Mutations in a minibinder against a bacterial RidA family protein

The target is a bacterial RidA family protein with the sequence: MSDDNPGGRGVSRVNVEGLGRLPVFSHATLAGDLVFVSGTLGTLPGGFELAPGGMGGQTRQTLENIQAILEAAGVGLPDVVKVSVYVTDMSAFREMNEAYAAFFPSEPPARITLEVAGLALGALVEIECVAAKR

The starting minibinder has the sequence: GREVARRFAETLAEEGPGMTKDEFIAFLEEVARGARRVNNEALEKQARVFIKVVRKNKNPAIKRRVARALYRVLVDKAGVPPDVEKANALLRRN

A model of the two together, with the target as the first chain:
């Protein structure tokens, strides 16, 4: 489905075929030069199964899914300006960071990391981000 | 079990970067059949989901993304850690 912008409202929506989604949200929205990526889980392509490999494996898959969403929105990981990371177990912070660092090898975006009581599907990590078009 | 997943992981790592989309779908069908023979229901179901994704999605990156995900699933089922270099090689264009 194309996310057109009829009537010039200034907001468009991006959804990626092959990534799990519920109808109550879009994978991303674009408003002006900003891209807002929904909270994303480390689901495998085609459904709602989480990637194996614990915190590290789920973090990698989450960021790969975000990368696919950003690409569909016409931007990439280097365009990300803010990341919010939500984990269910802060004791795995180092494992999350190790996986995360590979996706932002230089000039990393601003970030917050929080421990939360739980995430959908029993996920270990959820990530949202904002990117800026250039 | 583990031996079947290990052999598929090795074949995917070695041959996967060079596979066409159709060759990769055929490989996924072999994975589904192999999983069925050893009663690995979870792997069979995941392989069939991947077949649907690769067939329906016109983006040429979909084959590479699914191949990398499949590699990680296979090595997990085989009980071996993923090789970062092999997983990254699956994202490369031919």
């Amino acid at each position: 489905m194309s996310d057109d912008n009829p009537g010039g409202r200034g907001v468009s929506r991006v959804n990626v075929e092959g990534l799990g989604r519920l109808p109550v949200f879009s994978h991303a929205t674009l408003a002006g030069d900003l891209v807002f990526v929904s909270g994303t889980l480390g689901t495998l392509p085609g459904g709602f199964e989480l990637a194996p490999g614990g915190m590290g494996g789920q973090t990698r898959q989450t960021l790969e899914n975000i990368q696919a969403i950003l690409e569909a929105a016409g931007v990439g990981l280097p365009d990300v300006v803010k990341v919010s990371v939500y984990v269910t177990d802060m004791s795995a912070f180092r494992e999350m960071n190790e996986a995360y660092a590979a996706f932002f090898p230089s000039e990393p975006p601003a970030r917050i990391t929080l421990e939360v009581a739980g995430l959908a599907l029993g996920a270990l990590v959820e990530i949202e981000c904002v990117a800026a078009k250039r | 079990g583990r031996e079947v997943a290990r052999r598929f992981a090795e074949t995917l790592a070695e041959e996967g970067p060079g596979m066409t989309k159709d060759e990769f779908i055929a490989f996924l069908e072999e994975v589904a059949r192999g999983a069925r023979r050893v009663n690995n229901e979870a792997l069979e179901k995941q392989a069939r989901v991947f077949i649907k994704v690769v067939r329906k999605n016109k983006n040429p990156a979909i084959k590479r993304r699914v191949a990398r995900a499949l590699y990680r699933v296979l090595v997990d089922k085989a009980g071996v850690p993923p090789d970062v270099e092999k997983a990254n090689a699956l994202l490369r264009r031919n």

Binding has not been measured; all structures and effects described here are computed predictions.

A69R+D76I is predicted to bind far worse than the starting design, which remains the incumbent. Both positions lie in binder helix 4, where A69 rests against target P45 and D76 against target P52. The mutant cannot be placed reliably on the target, so its contacts are unknown. Arginine may be too large for the space that alanine occupies, although the isoleucine could also contribute.

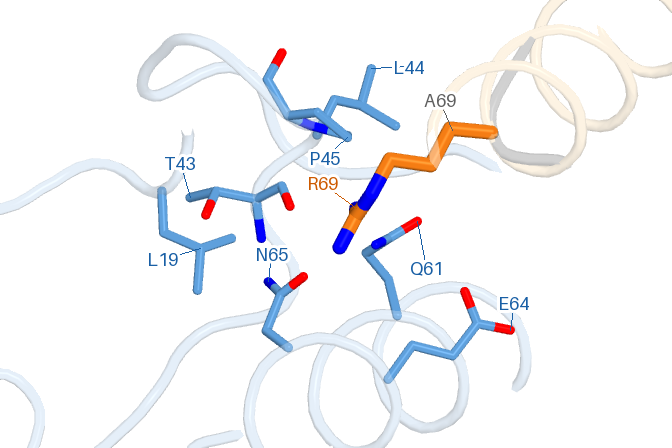
A69R overlaid on the earlier pose, with the old side chain in gray, the new one in orange and target residues, including L44, P45 and Q61, in blue. Dashes in these pictures mark polar contacts in a single prediction; the description keeps to bonds found in a majority of the models.

F50I+K56H, in binder helix 3, gives a large predicted loss. In the incumbent, F50 covers L44 and P45 of a target loop, while K56 only grazes target E17. No dependable binding mode emerges for the mutant. A shorter, β-branched isoleucine may fit this nonpolar patch less well than a phenyl ring, but its effect is not separated from that of the histidine.

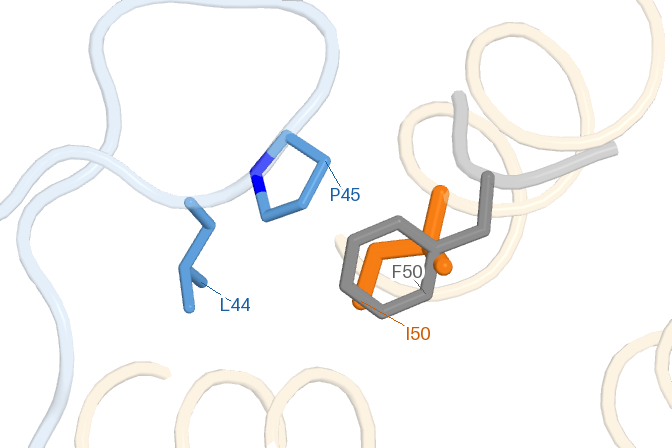
F50I overlaid on the earlier pose, beside target L44 and P45.

R65A+V73N is expected to be a much weaker binder. In helix 4 of the incumbent, R65 lies against target A68, and V73 touches target L44 and P52. Alanine removes most of the first side chain, and asparagine puts a polar amide where the second meets nonpolar groups. Either change could explain why the design has no well-defined position on the target.

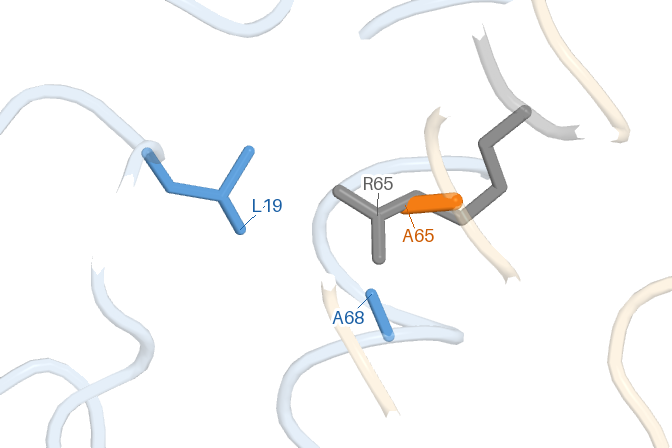
R65A with target L19 and A68.

For R65Y+V73W+D76M, the prediction is much worse binding. These mutations replace the helix 4 residues that meet target A68, L44 and P52, and the resulting complex is too uncertain to interpret. Added hydrophobic surface is evidently not sufficient here, perhaps because tryptophan overfills a site that accommodates valine.

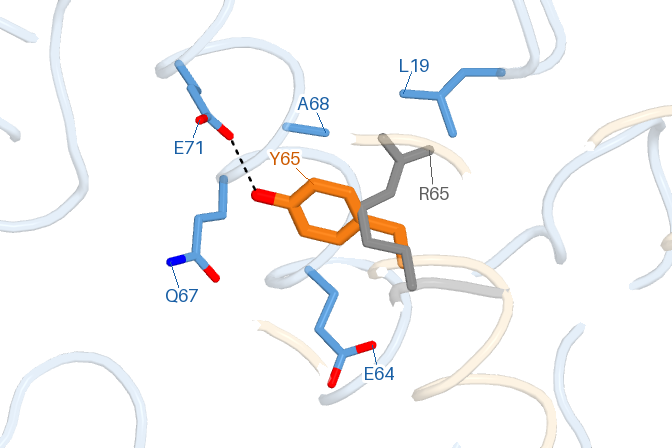
R65Y with target residues including E64, A68 and E71.

R65E+A69V is predicted to be very harmful. Binder R65 normally leans on target A68, in a helix that also carries the acidic E64 and E71, so a glutamate could be repelled. Valine adds bulk where binder A69 meets target P45, and it favors a helix less than alanine does. Without a reliable model of the mutant complex, both explanations remain inferences.

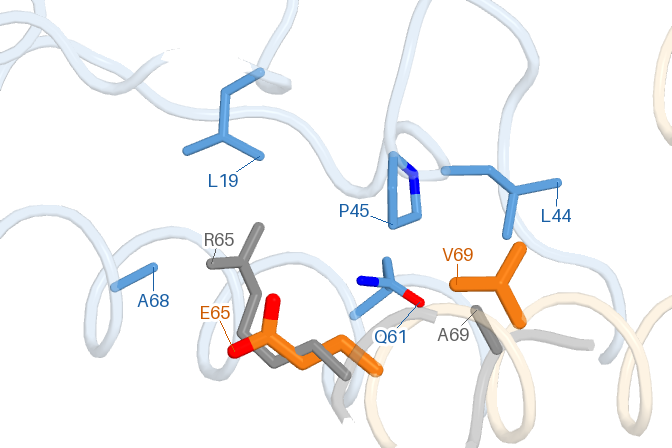
R65E+A69V overlaid on the earlier pose, near target L44, P45 and A68.

With V66E+R68D, the design suffers a large predicted loss. In the incumbent, helix 4 residue V66 contacts target P45, and R68 forms a salt bridge with target E64. The mutant has no trustworthy placement. In the original arrangement, it would press a charge against the proline ring and set one carboxylate opposite another, both plausibly costly.

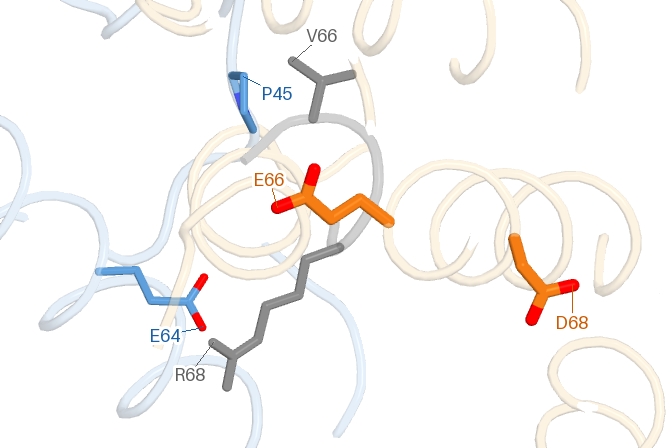
V66E+R68D overlaid on the earlier pose, with target P45 and E64.

V4A+Q46L+V73E is predicted to bind far worse than the incumbent. Binder V4, in helix 1, has no consistent contact with the target, whereas Q46 in helix 3 touches target L44, and V73 meets target L44 and P52. The new contacts cannot be assigned. Burying glutamate against leucine and proline is a likely penalty, though the other mutations may share responsibility.

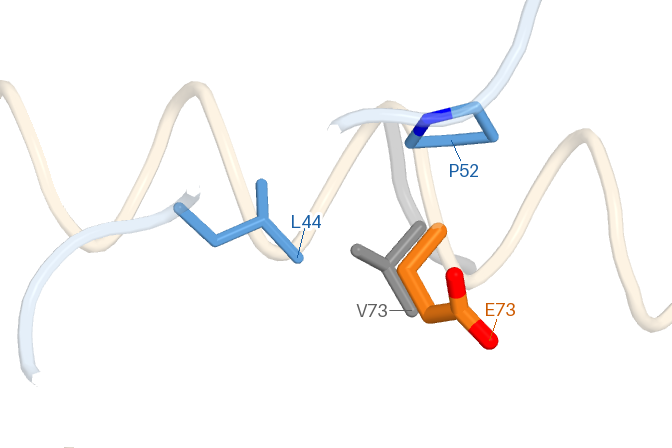
V73E overlaid on the earlier pose, next to target L44 and P52.

V53L+N57T yields a large predicted gain and becomes the incumbent. In binder helix 3, leucine keeps the contact that valine makes with target P45 but exchanges target G46 for G18. In the following loop, N57 hydrogen-bonds to the backbone of target E17, whereas T57 only brushes that residue. Binder R68 also loses its packing against target E64. The longer leucine may compensate by spanning two target loops, but neither mutation is tested alone.

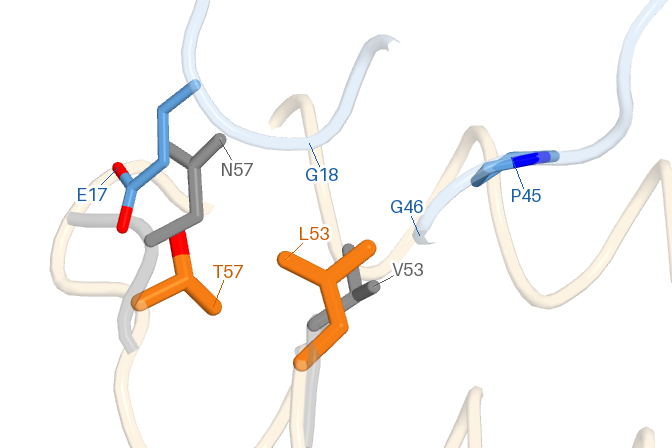
V53L+N57T with target E17, G18, P45 and G46.

F50Q+T57S+R72Y is expected to be a stronger binder than the incumbent, and all three mutations are carried forward. Binder Q50 trades packing on target L44 and P45 for a hydrogen bond to the P45 backbone, and S57 gains a hydrogen bond to target E17. In helix 4, Y72 gives up the arginine's salt bridge to target E64 but lies against target R60, plausibly relieving repulsion between positive charges. Elsewhere, binder R65 gains a salt bridge with target E71, while binder R68 regains its packing on target E64 and approaches the like-charged target R60. The gain belongs to the combination and may conceal an unfavorable member.

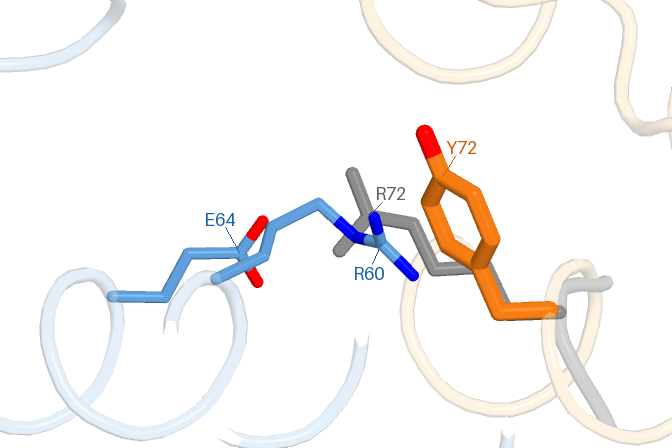
R72Y with target R60 and E64.

R65K+R68L+A69K is predicted to be strongly harmful. In the incumbent, R65 and R68 pair with target E71 and E64, respectively, and A69 sits against target P45. Lysine preserves the charge at position 65, but leucine cannot form a salt bridge, and a lysine at position 69 may be crowded. No convincing complex is obtained that could distinguish these effects.

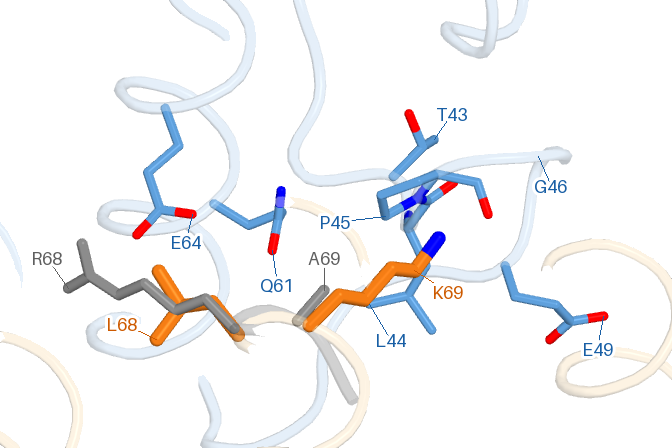
R68L+A69K overlaid on the earlier pose, among target residues including P45, Q61 and E64.

Q46K+K56L leads to a large predicted loss. Of these helix 3 residues, Q46 contacts target L44 and K56 has only a marginal contact with target E17, and the mutant's binding mode is unresolved. A new charge beside the leucine, or the loss of a loose attraction to the glutamate, might matter, but the contacts do not readily explain a loss this large.

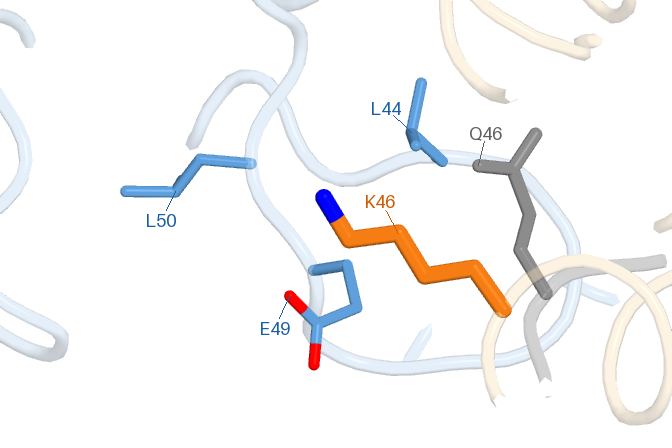
Q46K overlaid on the earlier pose, with target L44, E49 and L50.

The design carrying L53A+K56R+Y72G is expected to be a far weaker binder. The incumbent's L53 reaches target E17, G18 and P45, and its Y72 rests on target R60. Truncating both probably removes much of this packing, and glycine may also destabilize helix 4. K56R conserves the charge near target E17, but it cannot be assumed harmless, since the mutant's position on the target is uncertain.

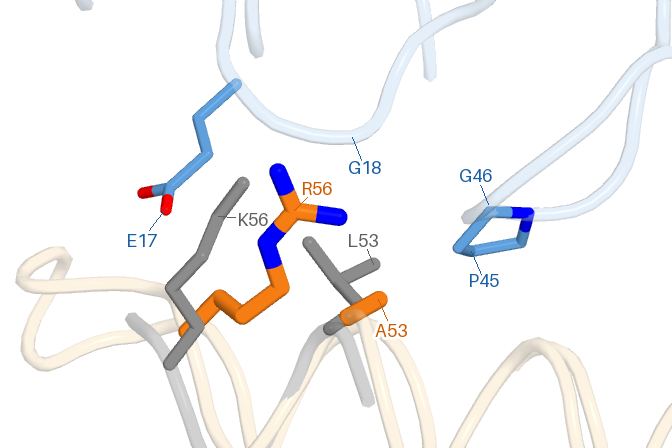
L53A+K56R overlaid on the earlier pose, near target E17, G18, P45 and G46.

I62Y+R65N is predicted to bind much worse. In helix 4 of the incumbent, I62 lies against target E17, while R65 touches target A68 and pairs with target E71. The mutant gives no reliable interface. Asparagine is short and neutral and cannot reproduce the salt bridge, and tyrosine may be too bulky for the isoleucine's site.

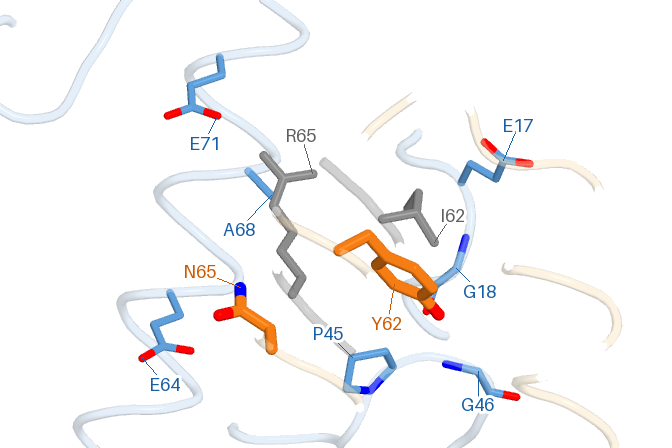
I62Y+R65N overlaid on the earlier pose, with target residues including E17, A68 and E71.

For V49R+S57V, the result is a large predicted loss. Binder V49, in helix 3, sits against target G46, and S57 hydrogen-bonds to target E17. Valine lacks the hydroxyl of serine, and a long, charged arginine may fit poorly against the backbone at a glycine. These readings rest on the incumbent, because the mutant cannot be positioned with confidence.

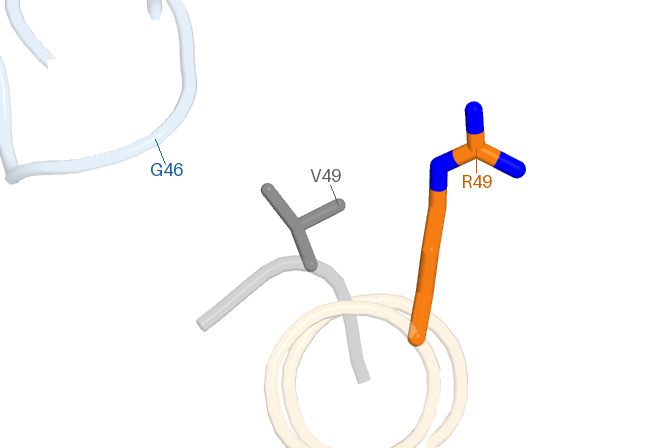
V49R overlaid on the earlier pose, beside target G46.

Y72R+N88A is expected to be a weaker binder and is not retained. The restored binder R72 recovers its salt bridge with target E64 and still touches target R60, but it again brings two positive charges together. Position 88, in binder helix 5, makes no persistent target contact before or after mutation. The comparison suggests that a neutral aromatic ring suits target R60 better, even at the price of a salt bridge, although an indirect effect of N88A is possible.

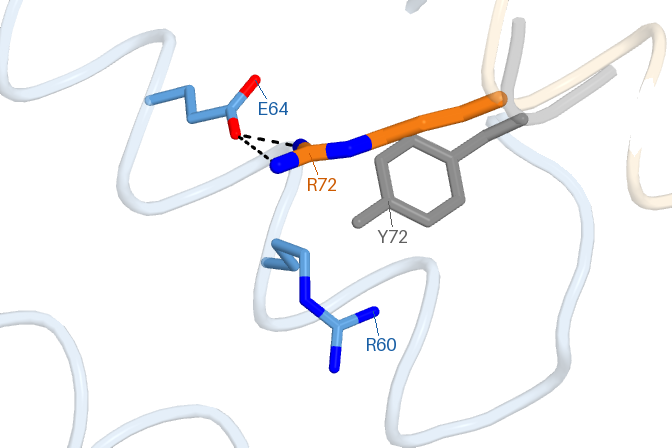
Y72R with target R60 and E64.

Q50F+V84E is predicted to bind better and replaces the incumbent. Returning phenylalanine to binder position 50 sacrifices the hydrogen bond to the target P45 backbone and restores packing over target L44 and P45. Position 84, in binder helix 5, has no stable target contact as either valine or glutamate. Covering the nonpolar patch therefore seems worth more than the hydrogen bond, with the caveat that V84E could act through overall charge or helix stability.

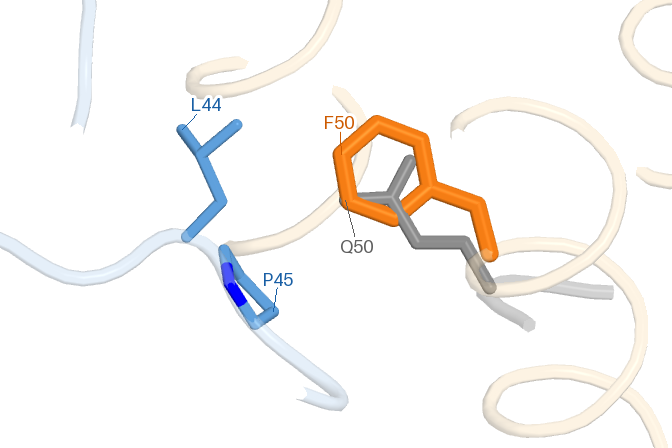
Q50F with target L44 and P45.

F50L+S57K is predicted to be very harmful. Binder L50 keeps the contact with target P45 but no longer reaches L44, while K57 replaces the serine's hydrogen bond with packing and a salt bridge to target E17. Binder Q46 also loses target L44, and binder I62 loses target E17. The new salt bridge apparently fails to offset this wider loss of packing.

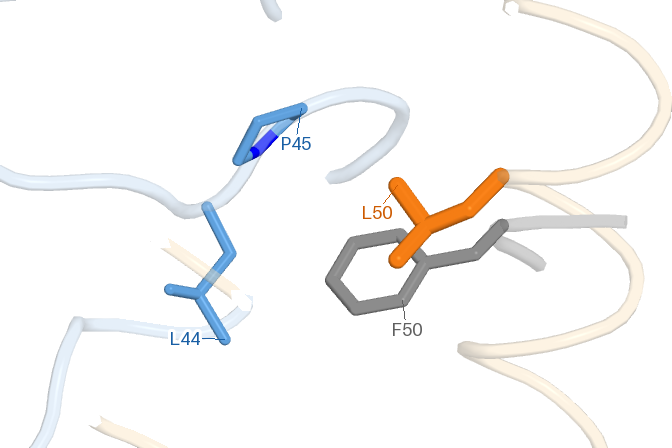
F50L with target L44 and P45.

The best design overall is the one produced by Q50F+V84E. It differs from the start by V53L+N57S+R72Y+V84E, has a confidently modelled interface and is predicted to bind far better.

Its sequence is: GREVARRFAETLAEEGPGMTKDEFIAFLEEVARGARRVNNEALEKQARVFIKLVRKSKNPAIKRRVARALYYVLVDKAGVPPDEEKANALLRRN

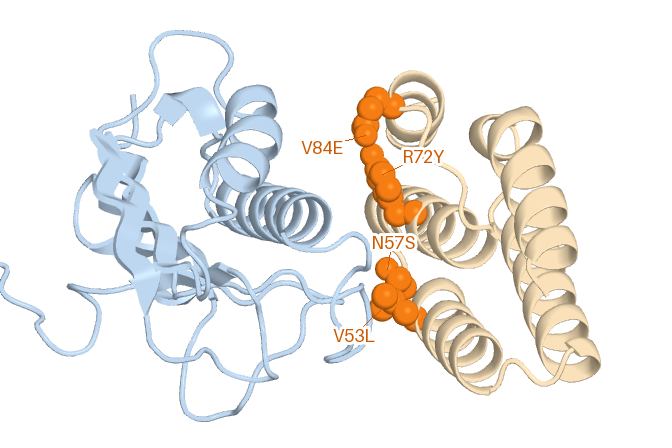
The whole final complex, with the target in pale blue, the binder in pale orange and the side chains that differ from the start as orange spheres.

Taken together, the predictions favor a binder that surrounds the target loop containing L44, P45 and G46 with closely fitted, mostly nonpolar side chains. In binder helix 3, this means an aromatic F50 over target L44 and P45 and a leucine at position 53 reaching from target P45 to G18, supported by binder Q46 and V49. Helix 4 supplies the compact V66, A69 and V73, with D76 against target P52. Every design that enlarges binder A69, or makes V73 polar or bulky, is predicted to bind far worse.

Around this core, the predictions favor side chains matched to the target's charges. Binder R65 and R68 pair with target E71 and E64, the neutral aromatic Y72 lies against target R60, and the small hydroxyl-bearing S57 joins I62 at target E17. Changes to avoid include charges on the nonpolar core, acidic residues facing the target's glutamates, truncation of binder L53 or Y72, and new polar contacts gained at the expense of packing. Because every variant combines mutations, these preferences for individual positions remain inferences.